# Substitutions in a nanobody against a Bacillota SIS domain-containing protein

Target, an SIS domain-containing protein from Bacillota: MEKEIILRITHAKVKFTYVEEQIAEYFLSNREPRSINELSKLLCVSPASITRFCKKIGLNNYKELMYLYSEHLKENNGIRSNKISSDLQNSYFKIFNNIDTNFDRDKIEKICEAIHNNRFMHIFALGLSATAAQDFKFRFSRMGKLVEVIYDKEAIEMASTLIKEDDLVFIFTLRGNKHLQKCAKLLREKGANIILITGNRNSKIVEYSDISVITDNLSGEESTGMISAQIPILIQIDLIHYYYVRKYSEVLDEWVSTEKVFNK

Starting nanobody, numbered sequentially along the chain: EVQLVESGGGLVQPGGSLTLSCAASGFAVSSFLMAWYRQAPGKKRELVAFIDSAGFKNYMDSVKGRFTISRDNAKNSVYLQMNSLRAEDTAVYYCAAFNFGLGDISWGQGTLVTVSS

Co-folded model of the target and the binder:
Amino acid sequence: MEKEIILRITHAKVKFTYVEEQIAEYFLSNREPRSINELSKLLCVSPASITRFCKKIGLNNYKELMYLYSEHLKENNGIRSNKISSDLQNSYFKIFNNIDTNFDRDKIEKICEAIHNNRFMHIFALGLSATAAQDFKFRFSRMGKLVEVIYDKEAIEMASTLIKEDDLVFIFTLRGNKHLQKCAKLLREKGANIILITGNRNSKIVEYSDISVITDNLSGEESTGMISAQIPILIQIDLIHYYYVRKYSEVLDEWVSTEKVFNK
Amino acid sequence: EVQLVESGGGLVQPGGSLTLSCAASGFAVSSFLMAWYRQAPGKKRELVAFIDSAGFKNYMDSVKGRFTISRDNAKNSVYLQMNSLRAEDTAVYYCAAFNFGLGDISWGQGTLVTVSS
Repeated sequence: MEKEIILRITHAKVKFTYVEEQIAEYFLSNREPRSINELSKLLCVSPASITRFCKKIGLNNYKELMYLYSEHLKENNGIRSNKISSDLQNSYFKIFNNIDTNFDRDKIEKICEAIHNNRFMHIFALGLSATAAQDFKFRFSRMGKLVEVIYDKEAIEMASTLIKEDDLVFIFTLRGNKHLQKCAKLLREKGANIILITGNRNSKIVEYSDISVITDNLSGEESTGMISAQIPILIQIDLIHYYYVRKYSEVLDEWVSTEKVFNK
Repeated sequence: EVQLVESGGGLVQPGGSLTLSCAASGFAVSSFLMAWYRQAPGKKRELVAFIDSAGFKNYMDSVKGRFTISRDNAKNSVYLQMNSLRAEDTAVYYCAAFNFGLGDISWGQGTLVTVSS
């Protein structure tokens, strides 16, 4: 019950001493969680008094109080706050930190070189990874690249048989779909240049790829399950695009040349 | 509304110097890739230099060591210091802001630089 700590305090309230009322008011006011020693100092009460308070409200110790209080704060803040919940904020922060930890500038620059040396390229992707691939297509098309995103399973199989030696093929997949694994093996046998963006370091697709970028996999105990699979891939596309413009600044002229199509 | 206003153009002798200014309103210059382009009569517009949001600078080969791009975030302005000017630097110089997120480019009206003896 999300309100358990409040109910325990309210039920015991008629029997509180002055000290116990001060401790209770701290928690009823939804103030920041603190260690028993910090709370003791803040309220000018002994740690023993805080322990007795816990027992008076039916808990064995301060750790139990802090567990229930933390659950209460999560529920209260998530329901009534005008701020994004801390769980969701931490999920986005974790994604960025994982990507930063795995960042390899040399790999990103090699990807930029592969893009620069090829006018045509394919992206094989399924589901939301294919949606992120459309963003890549849009941004690099302004840079003079012809990008074909293939997002249908049967169309990917057909395209895999038509790929020629030295063709540039991206594969976007967070989990490493078995179907894409089969296609990646065939692409390797044909001598294609394969660039993989994946959240699954252990995927067999990594073994077939010339360059593999490991992004966040959106799994783990702290994940809310609410973050789009596009996000970890879009961050990698942002990184590739950022370093591409820095390395090949003349591609901005391609963007300028298309401006008259969209602006006067 | 985004506006870019260039100033500082004029007539200068070969070997001379000029400082071009680009005052921006409607956005923060620190947030975009800011560029100077130039266009000589009968020629296409070409990139001269840029400074991106992280402060990375790039220059066309013919101006390296002679031109310096800089940014003043407090004045929301971008500058092009042009030294050792040559006749081939004669052009209208344009300030541009590249918004990668929205996919558009904003331009100033241009300022004329003439290098002649």

The structures and binding effects described here, however plausible, are computed predictions and not measurements.

1. The first variant, p.Ser53Asp in CDR2, leaves predicted binding essentially unchanged. Ser53 has no steady contact with the target, whereas the aspartate forms a salt bridge with target Arg246. Elsewhere, binder Trp107 loses its packing against target Glu259, which may offset the new charge pair. The starting nanobody remains the best design so far.

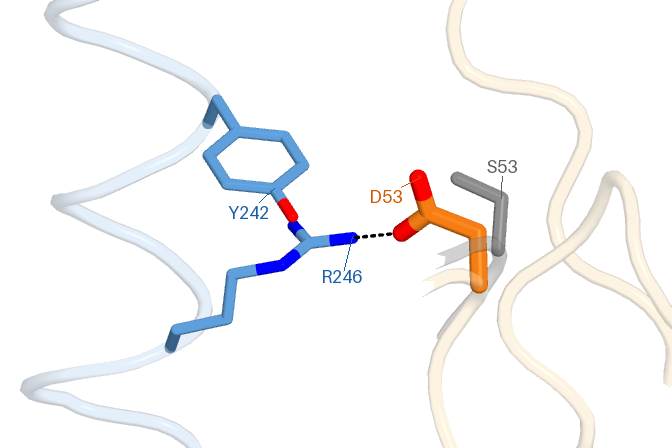
Binder p.Ser53Asp, with the old side chain in gray, the new one in orange, and target Tyr242 and Arg246 in blue. Only one of the repeated predictions is pictured each time, with dashes for its possible hydrogen bonds; a bond that most other predictions lack is treated as absent in the text.

2. With p.Asn99Phe + p.Phe100Asn in CDR3, predicted binding is reduced. Binder Asn99 only grazes target Trp255, while Phe100 lies against target His241, Val245, Leu252 and Trp255. The variant has no reliable bound model, but a small polar amide is probably a poor replacement for a ring on this largely hydrophobic patch.

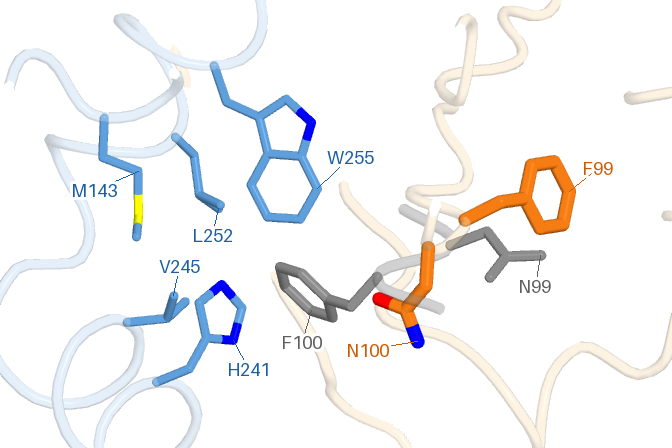
Binder p.Asn99Phe + p.Phe100Asn, with target His241, Val245, Leu252 and Trp255.

3. Combining p.Phe56Tyr + p.Asp104Pro greatly reduces predicted binding. Originally, Phe56 in CDR2 rests against target Arg246, and Asp104 in CDR3 lightly touches target Arg142 and Trp255. The variant cannot be placed with confidence, and this result alone does not separate the added hydroxyl from the proline.

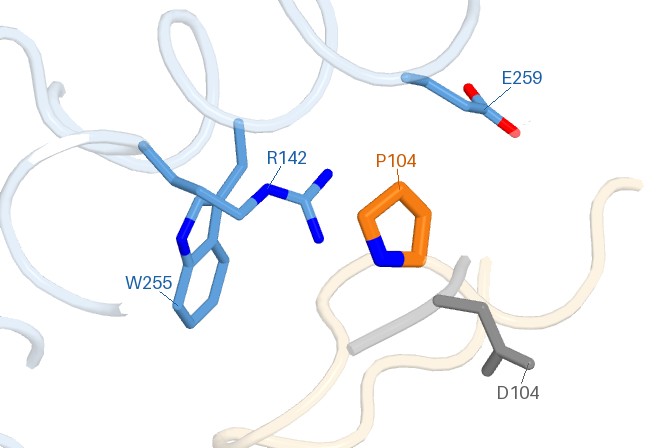
Binder p.Asp104Pro, with target Arg142, Trp255 and Glu259.

4. On its own, p.Asp104Pro also leaves predicted binding greatly reduced, so the proline is sufficient for a large loss. No dependable complex emerges. Since the aspartate makes so little contact, the backbone is a likely cause: proline restricts rotation and lacks an amide hydrogen, which could distort CDR3.

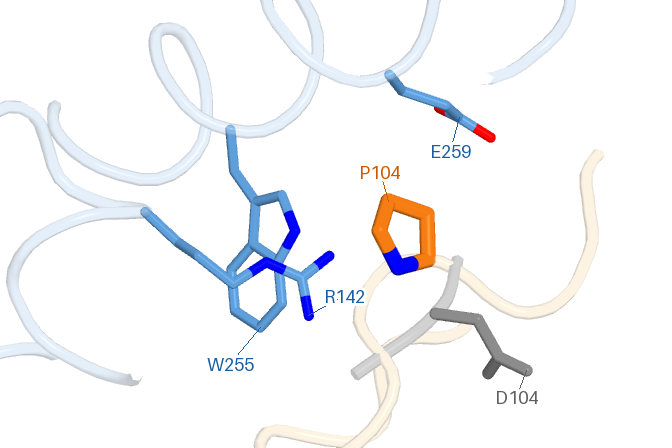
Target Arg142, Trp255 and Glu259, shown with binder p.Asp104Pro.

5. For p.Asp52Thr + p.Phe98Met, predicted binding is sharply reduced. Binder Asp52 forms a salt bridge with target Arg246, and Phe98 sits against target Leu252, Trp255 and Val256. Threonine removes the charge, while methionine replaces a flat ring with a flexible chain. Either could matter, and the new contacts are uncertain.

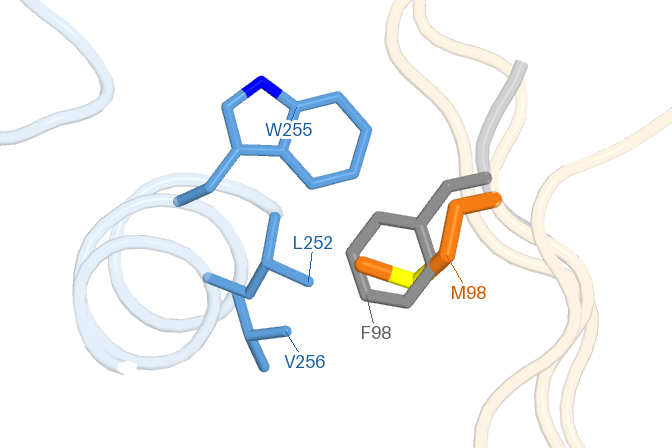
Binder p.Phe98Met, with target Leu252, Trp255 and Val256.

6. The variant p.Phe50Trp + p.Asn58Leu + p.Phe100Met shows reduced predicted binding. Binder Phe50, which contacts target Ser249 and Leu252, becomes bulkier. Leucine cannot reproduce the side-chain hydrogen bonding of Asn58, a partner of target Ser249, and binder position 100 loses its ring. No trustworthy model shows which change is responsible.

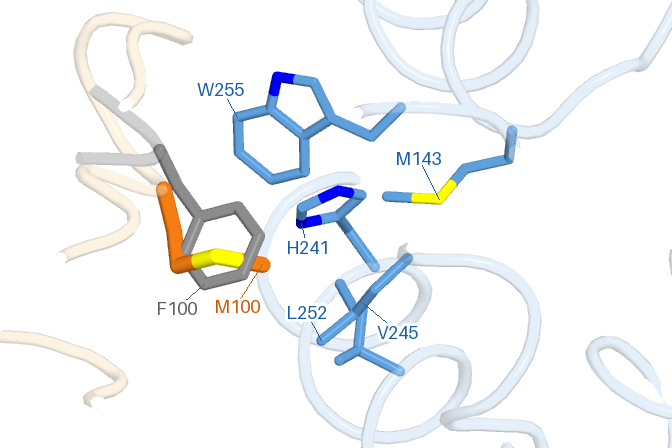
Binder p.Phe100Met, with target His241, Val245, Leu252 and Trp255.

7. Introducing p.Ala54Arg in CDR2 reduces predicted binding. The alanine just brushes target Tyr242, and the arginine's placement is unresolved. A long, positive side chain may be crowded here or repelled by target Arg246.

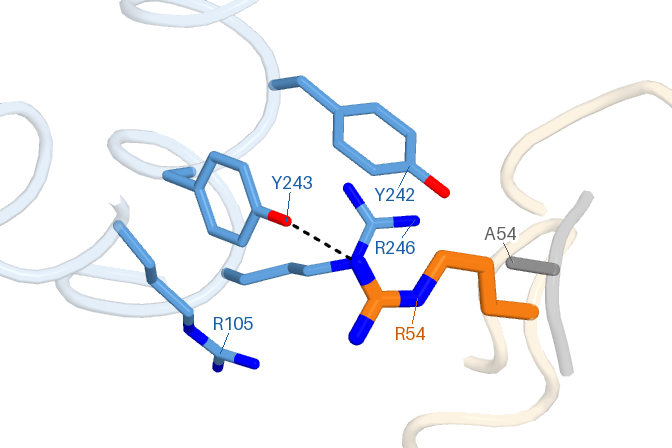
Binder p.Ala54Arg, with target Arg105, Tyr242, Tyr243 and Arg246.

8. After p.Leu33Asp + p.Asn99Phe + p.Ile105Met, predicted binding is greatly reduced. Leu33 in CDR1 normally meets target Leu252, and Ile105 in CDR3 lies along target Trp255, Val256 and Glu259, while binder Asn99 is peripheral. Putting a charge against a leucine is plausibly costly, but the variant gives no clear bound structure and the substitutions are not separated.

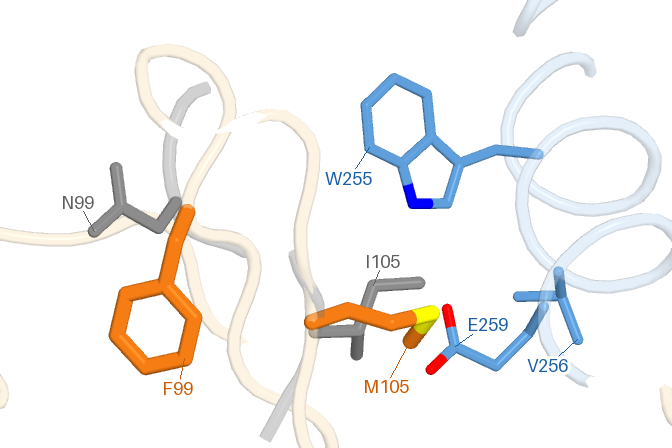
Binder p.Asn99Phe + p.Ile105Met, with target Trp255, Val256 and Glu259.

9. Together, p.Ala54Asp + p.Phe56Tyr + p.Asp104Pro strongly reduce predicted binding. The new contacts cannot be assigned, but the proline alone already produces a large loss. The result therefore says little about aspartate at binder position 54 or tyrosine at 56.

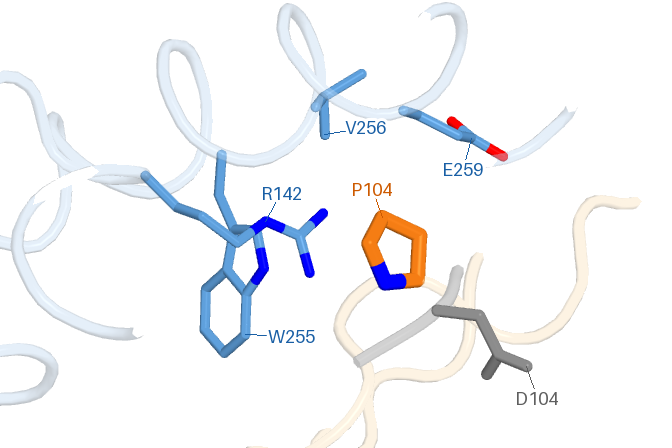
Binder p.Asp104Pro, with target Arg142, Trp255, Val256 and Glu259.

10. With p.Ala54Val + p.Phe98Tyr + p.Ile105Val, predicted binding is reduced, and the bound arrangement is uncertain. Binder Phe98 and Ile105 both cover target Trp255 and Val256, so adding a hydroxyl to one and shortening the other may disturb their shared fit. The branched valine at binder position 54 could also contribute.

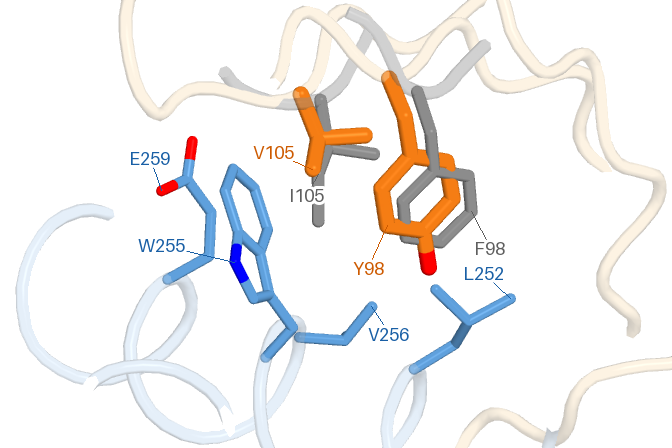
Binder p.Phe98Tyr + p.Ile105Val, with target Leu252, Trp255, Val256 and Glu259.

11. The substitution p.Phe50Ser in CDR2 improves predicted binding and gives the new best design so far. The phenylalanine packs against target Ser249 and Leu252, whereas the serine hardly reaches Ser249. Binder Asn58 also loses its hydrogen bond to target Ser249, and binder Trp107 its packing against target Glu259. These losses do not explain the gain, though removing a large ring might relieve crowding.

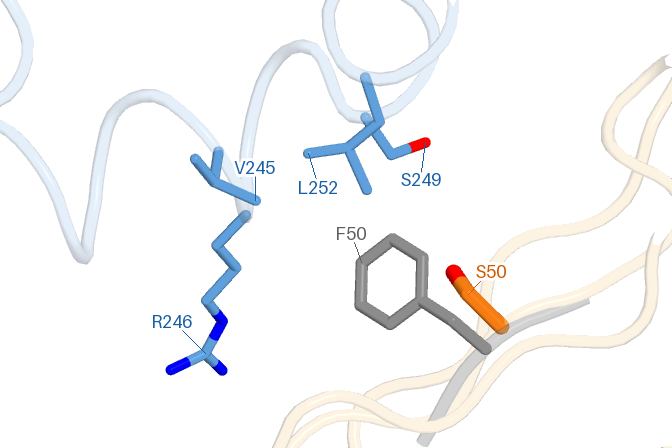
Binder p.Phe50Ser, with target Val245, Arg246, Ser249 and Leu252.

12. Added to the Ser50 design, p.Phe100Leu + p.Asp104Ser leaves predicted binding about unchanged and is not kept. Leu100 retains the ring's contacts with target His241 and Trp255 but loses Val245 and Leu252. Binder Ser104, like the aspartate, only skims the target. This tolerance suggests that the proline's cost comes from its shape more than from the missing charge.

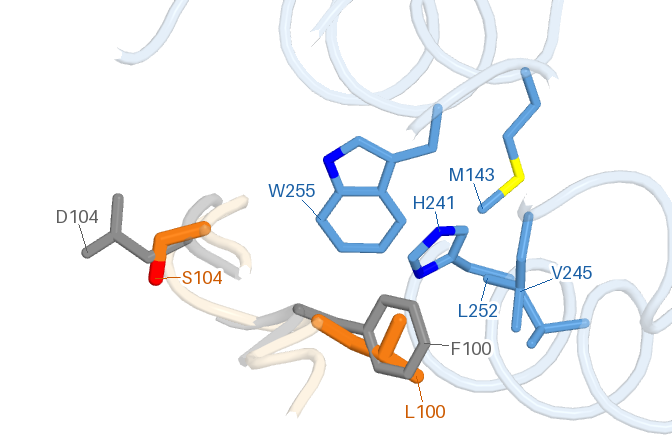
Binder p.Phe100Leu + p.Asp104Ser, with target His241, Val245, Leu252 and Trp255.

13. Under p.Leu33Val + p.Phe100Ile, predicted binding is reduced. The shorter Val33 scarcely reaches target Leu252, and Ile100 keeps only target His241 and Trp255. Withdrawing both side chains from Leu252 may be the problem, although isoleucine's branching near the backbone could also fit poorly.

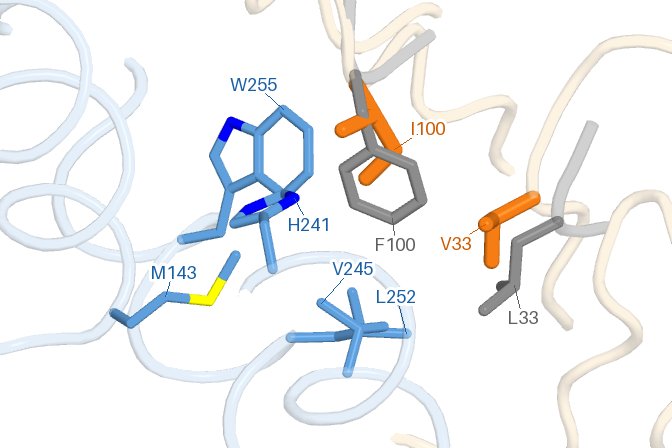
Binder p.Leu33Val + p.Phe100Ile, with target His241, Val245, Leu252 and Trp255.

14. The combination p.Asn99Asp + p.Phe100Leu + p.Asp104Pro greatly reduces predicted binding. All three original residues touch target Trp255, though only Phe100 does so substantially, and the variant yields no credible complex. Proline is the leading suspect, given its effect alone, but the new charge at binder position 99 cannot be excluded.

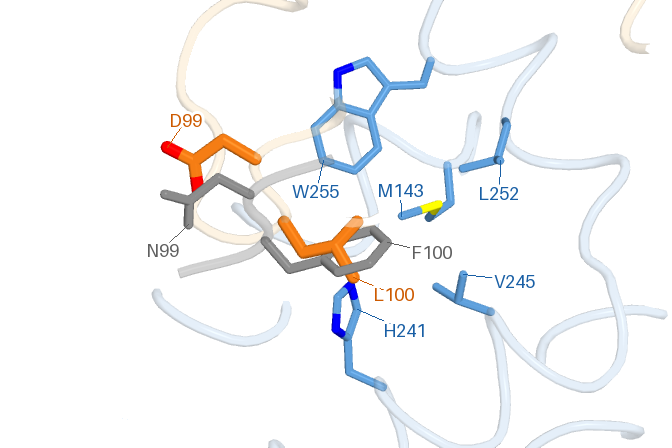
Binder p.Asn99Asp + p.Phe100Leu, with target His241, Val245, Leu252 and Trp255.

15. When p.Ser53Asp is made in the Ser50 design, predicted binding is reduced. The serine's glancing contact with target Tyr242 becomes a hydrogen bond with packing, so the contacts do not account for the loss. In the starting nanobody, the same substitution is neutral and pairs with target Arg246, which suggests that its effect depends on the surrounding sequence.

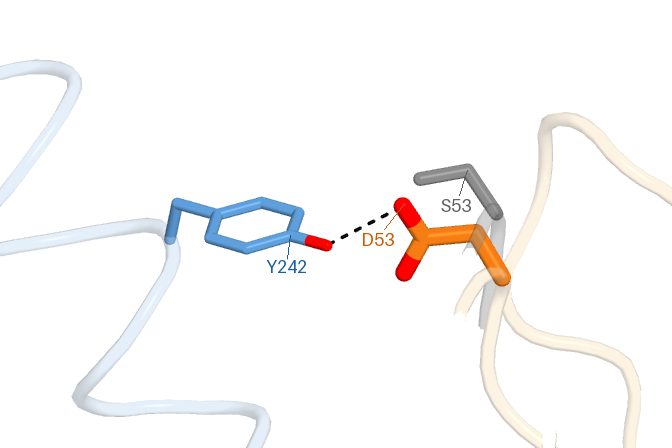
Binder p.Ser53Asp, with target Tyr242.

16. With p.Phe32Asn + p.Phe100Leu, predicted binding is improved, and both join Ser50 in the best design so far. Position 32 in CDR1 has no steady target contact before or after. Leu100 again keeps target His241 and Trp255, while binder Asp52 gains packing against target Tyr242. An indirect effect of Asn32 on loop shape is possible, but neither substitution is tested alone.

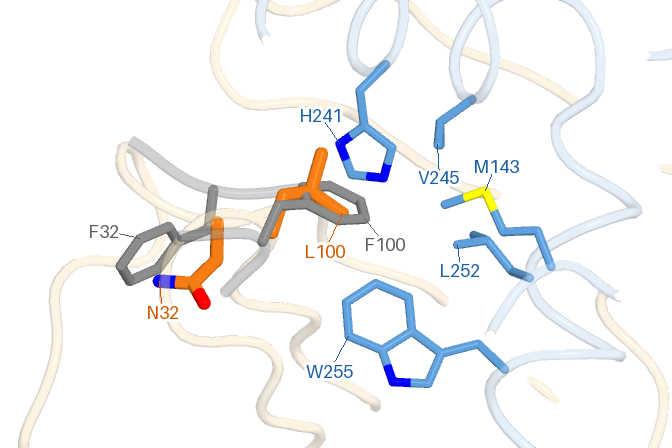
Binder p.Phe32Asn + p.Phe100Leu, with target His241, Val245, Leu252 and Trp255.

17. In CDR2, p.Asp52Ile + p.Ser53Asp + p.Ala54Asp improves predicted binding, and all three are kept. Asp52, by now hydrogen-bonded to target Tyr242, gives way to an isoleucine that packs against both Tyr242 and Arg246. Binder positions 53 and 54 previously only graze that tyrosine. Now Asp53 rests against it and forms a hydrogen bond, while Asp54 makes a salt bridge with target Arg246. Binder Ser50 and Asn58 also gain hydrogen bonds to target Ser249. The loop appears to divide nonpolar and polar roles among neighbors, so credit belongs to the set.

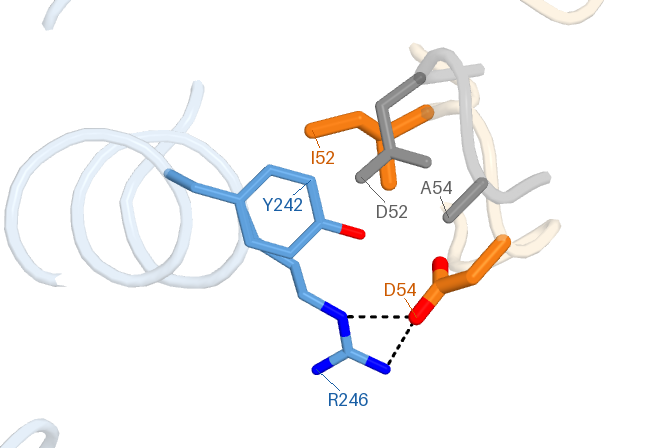
Binder p.Asp52Ile + p.Ala54Asp, with target Tyr242 and Arg246.

The best design overall carries p.Phe32Asn + p.Phe50Ser + p.Asp52Ile + p.Ser53Asp + p.Ala54Asp + p.Phe100Leu. Its predicted binding is greatly improved over the start, and its interface is modelled with moderate confidence.

Final nanobody: EVQLVESGGGLVQPGGSLTLSCAASGFAVSSNLMAWYRQAPGKKRELVASIIDDGFKNYMDSVKGRFTISRDNAKNSVYLQMNSLRAEDTAVYYCAAFNLGLGDISWGQGTLVTVSS

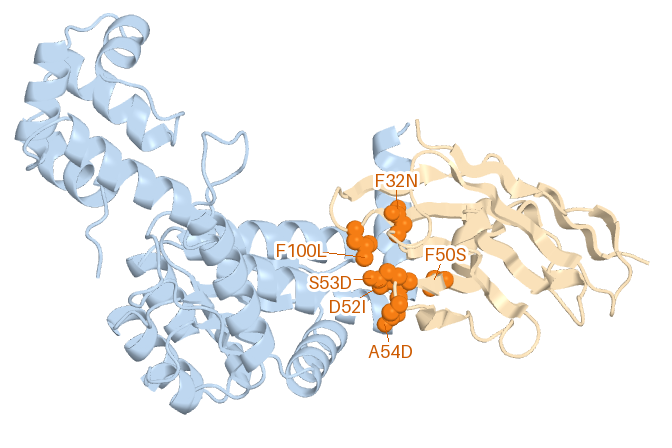
The final complex, with the target in pale blue, the binder in pale orange and the substituted side chains as orange spheres.

On this helical site, the predictions favor hydrophobic coverage of target Leu252, Trp255 and Val256 by binder Leu33, Phe98 and Ile105. Binder position 100 accommodates phenylalanine or leucine against target His241, Val245 and Trp255. The framework contributes too: Tyr37 and Trp107 contact target Val256 and form hydrogen bonds with target Asp253 and Glu259, respectively, while Leu47 lies against target Ser249 and Glu250.

In CDR2, the predictions favor a small serine at 50 that, with Asn58, forms hydrogen bonds to target Ser249. Around target Tyr242 and Arg246, they favor nonpolar Ile52 and Phe56 combined with acidic Asp53 and Asp54, although Asp53 alone brings no gain.

The clearest things to avoid in the binder are proline at 104 and arginine at 54. Variants that shorten or charge Leu33, or replace Phe98 or Ile105, also have reduced predicted binding, though that evidence comes only from combined substitutions.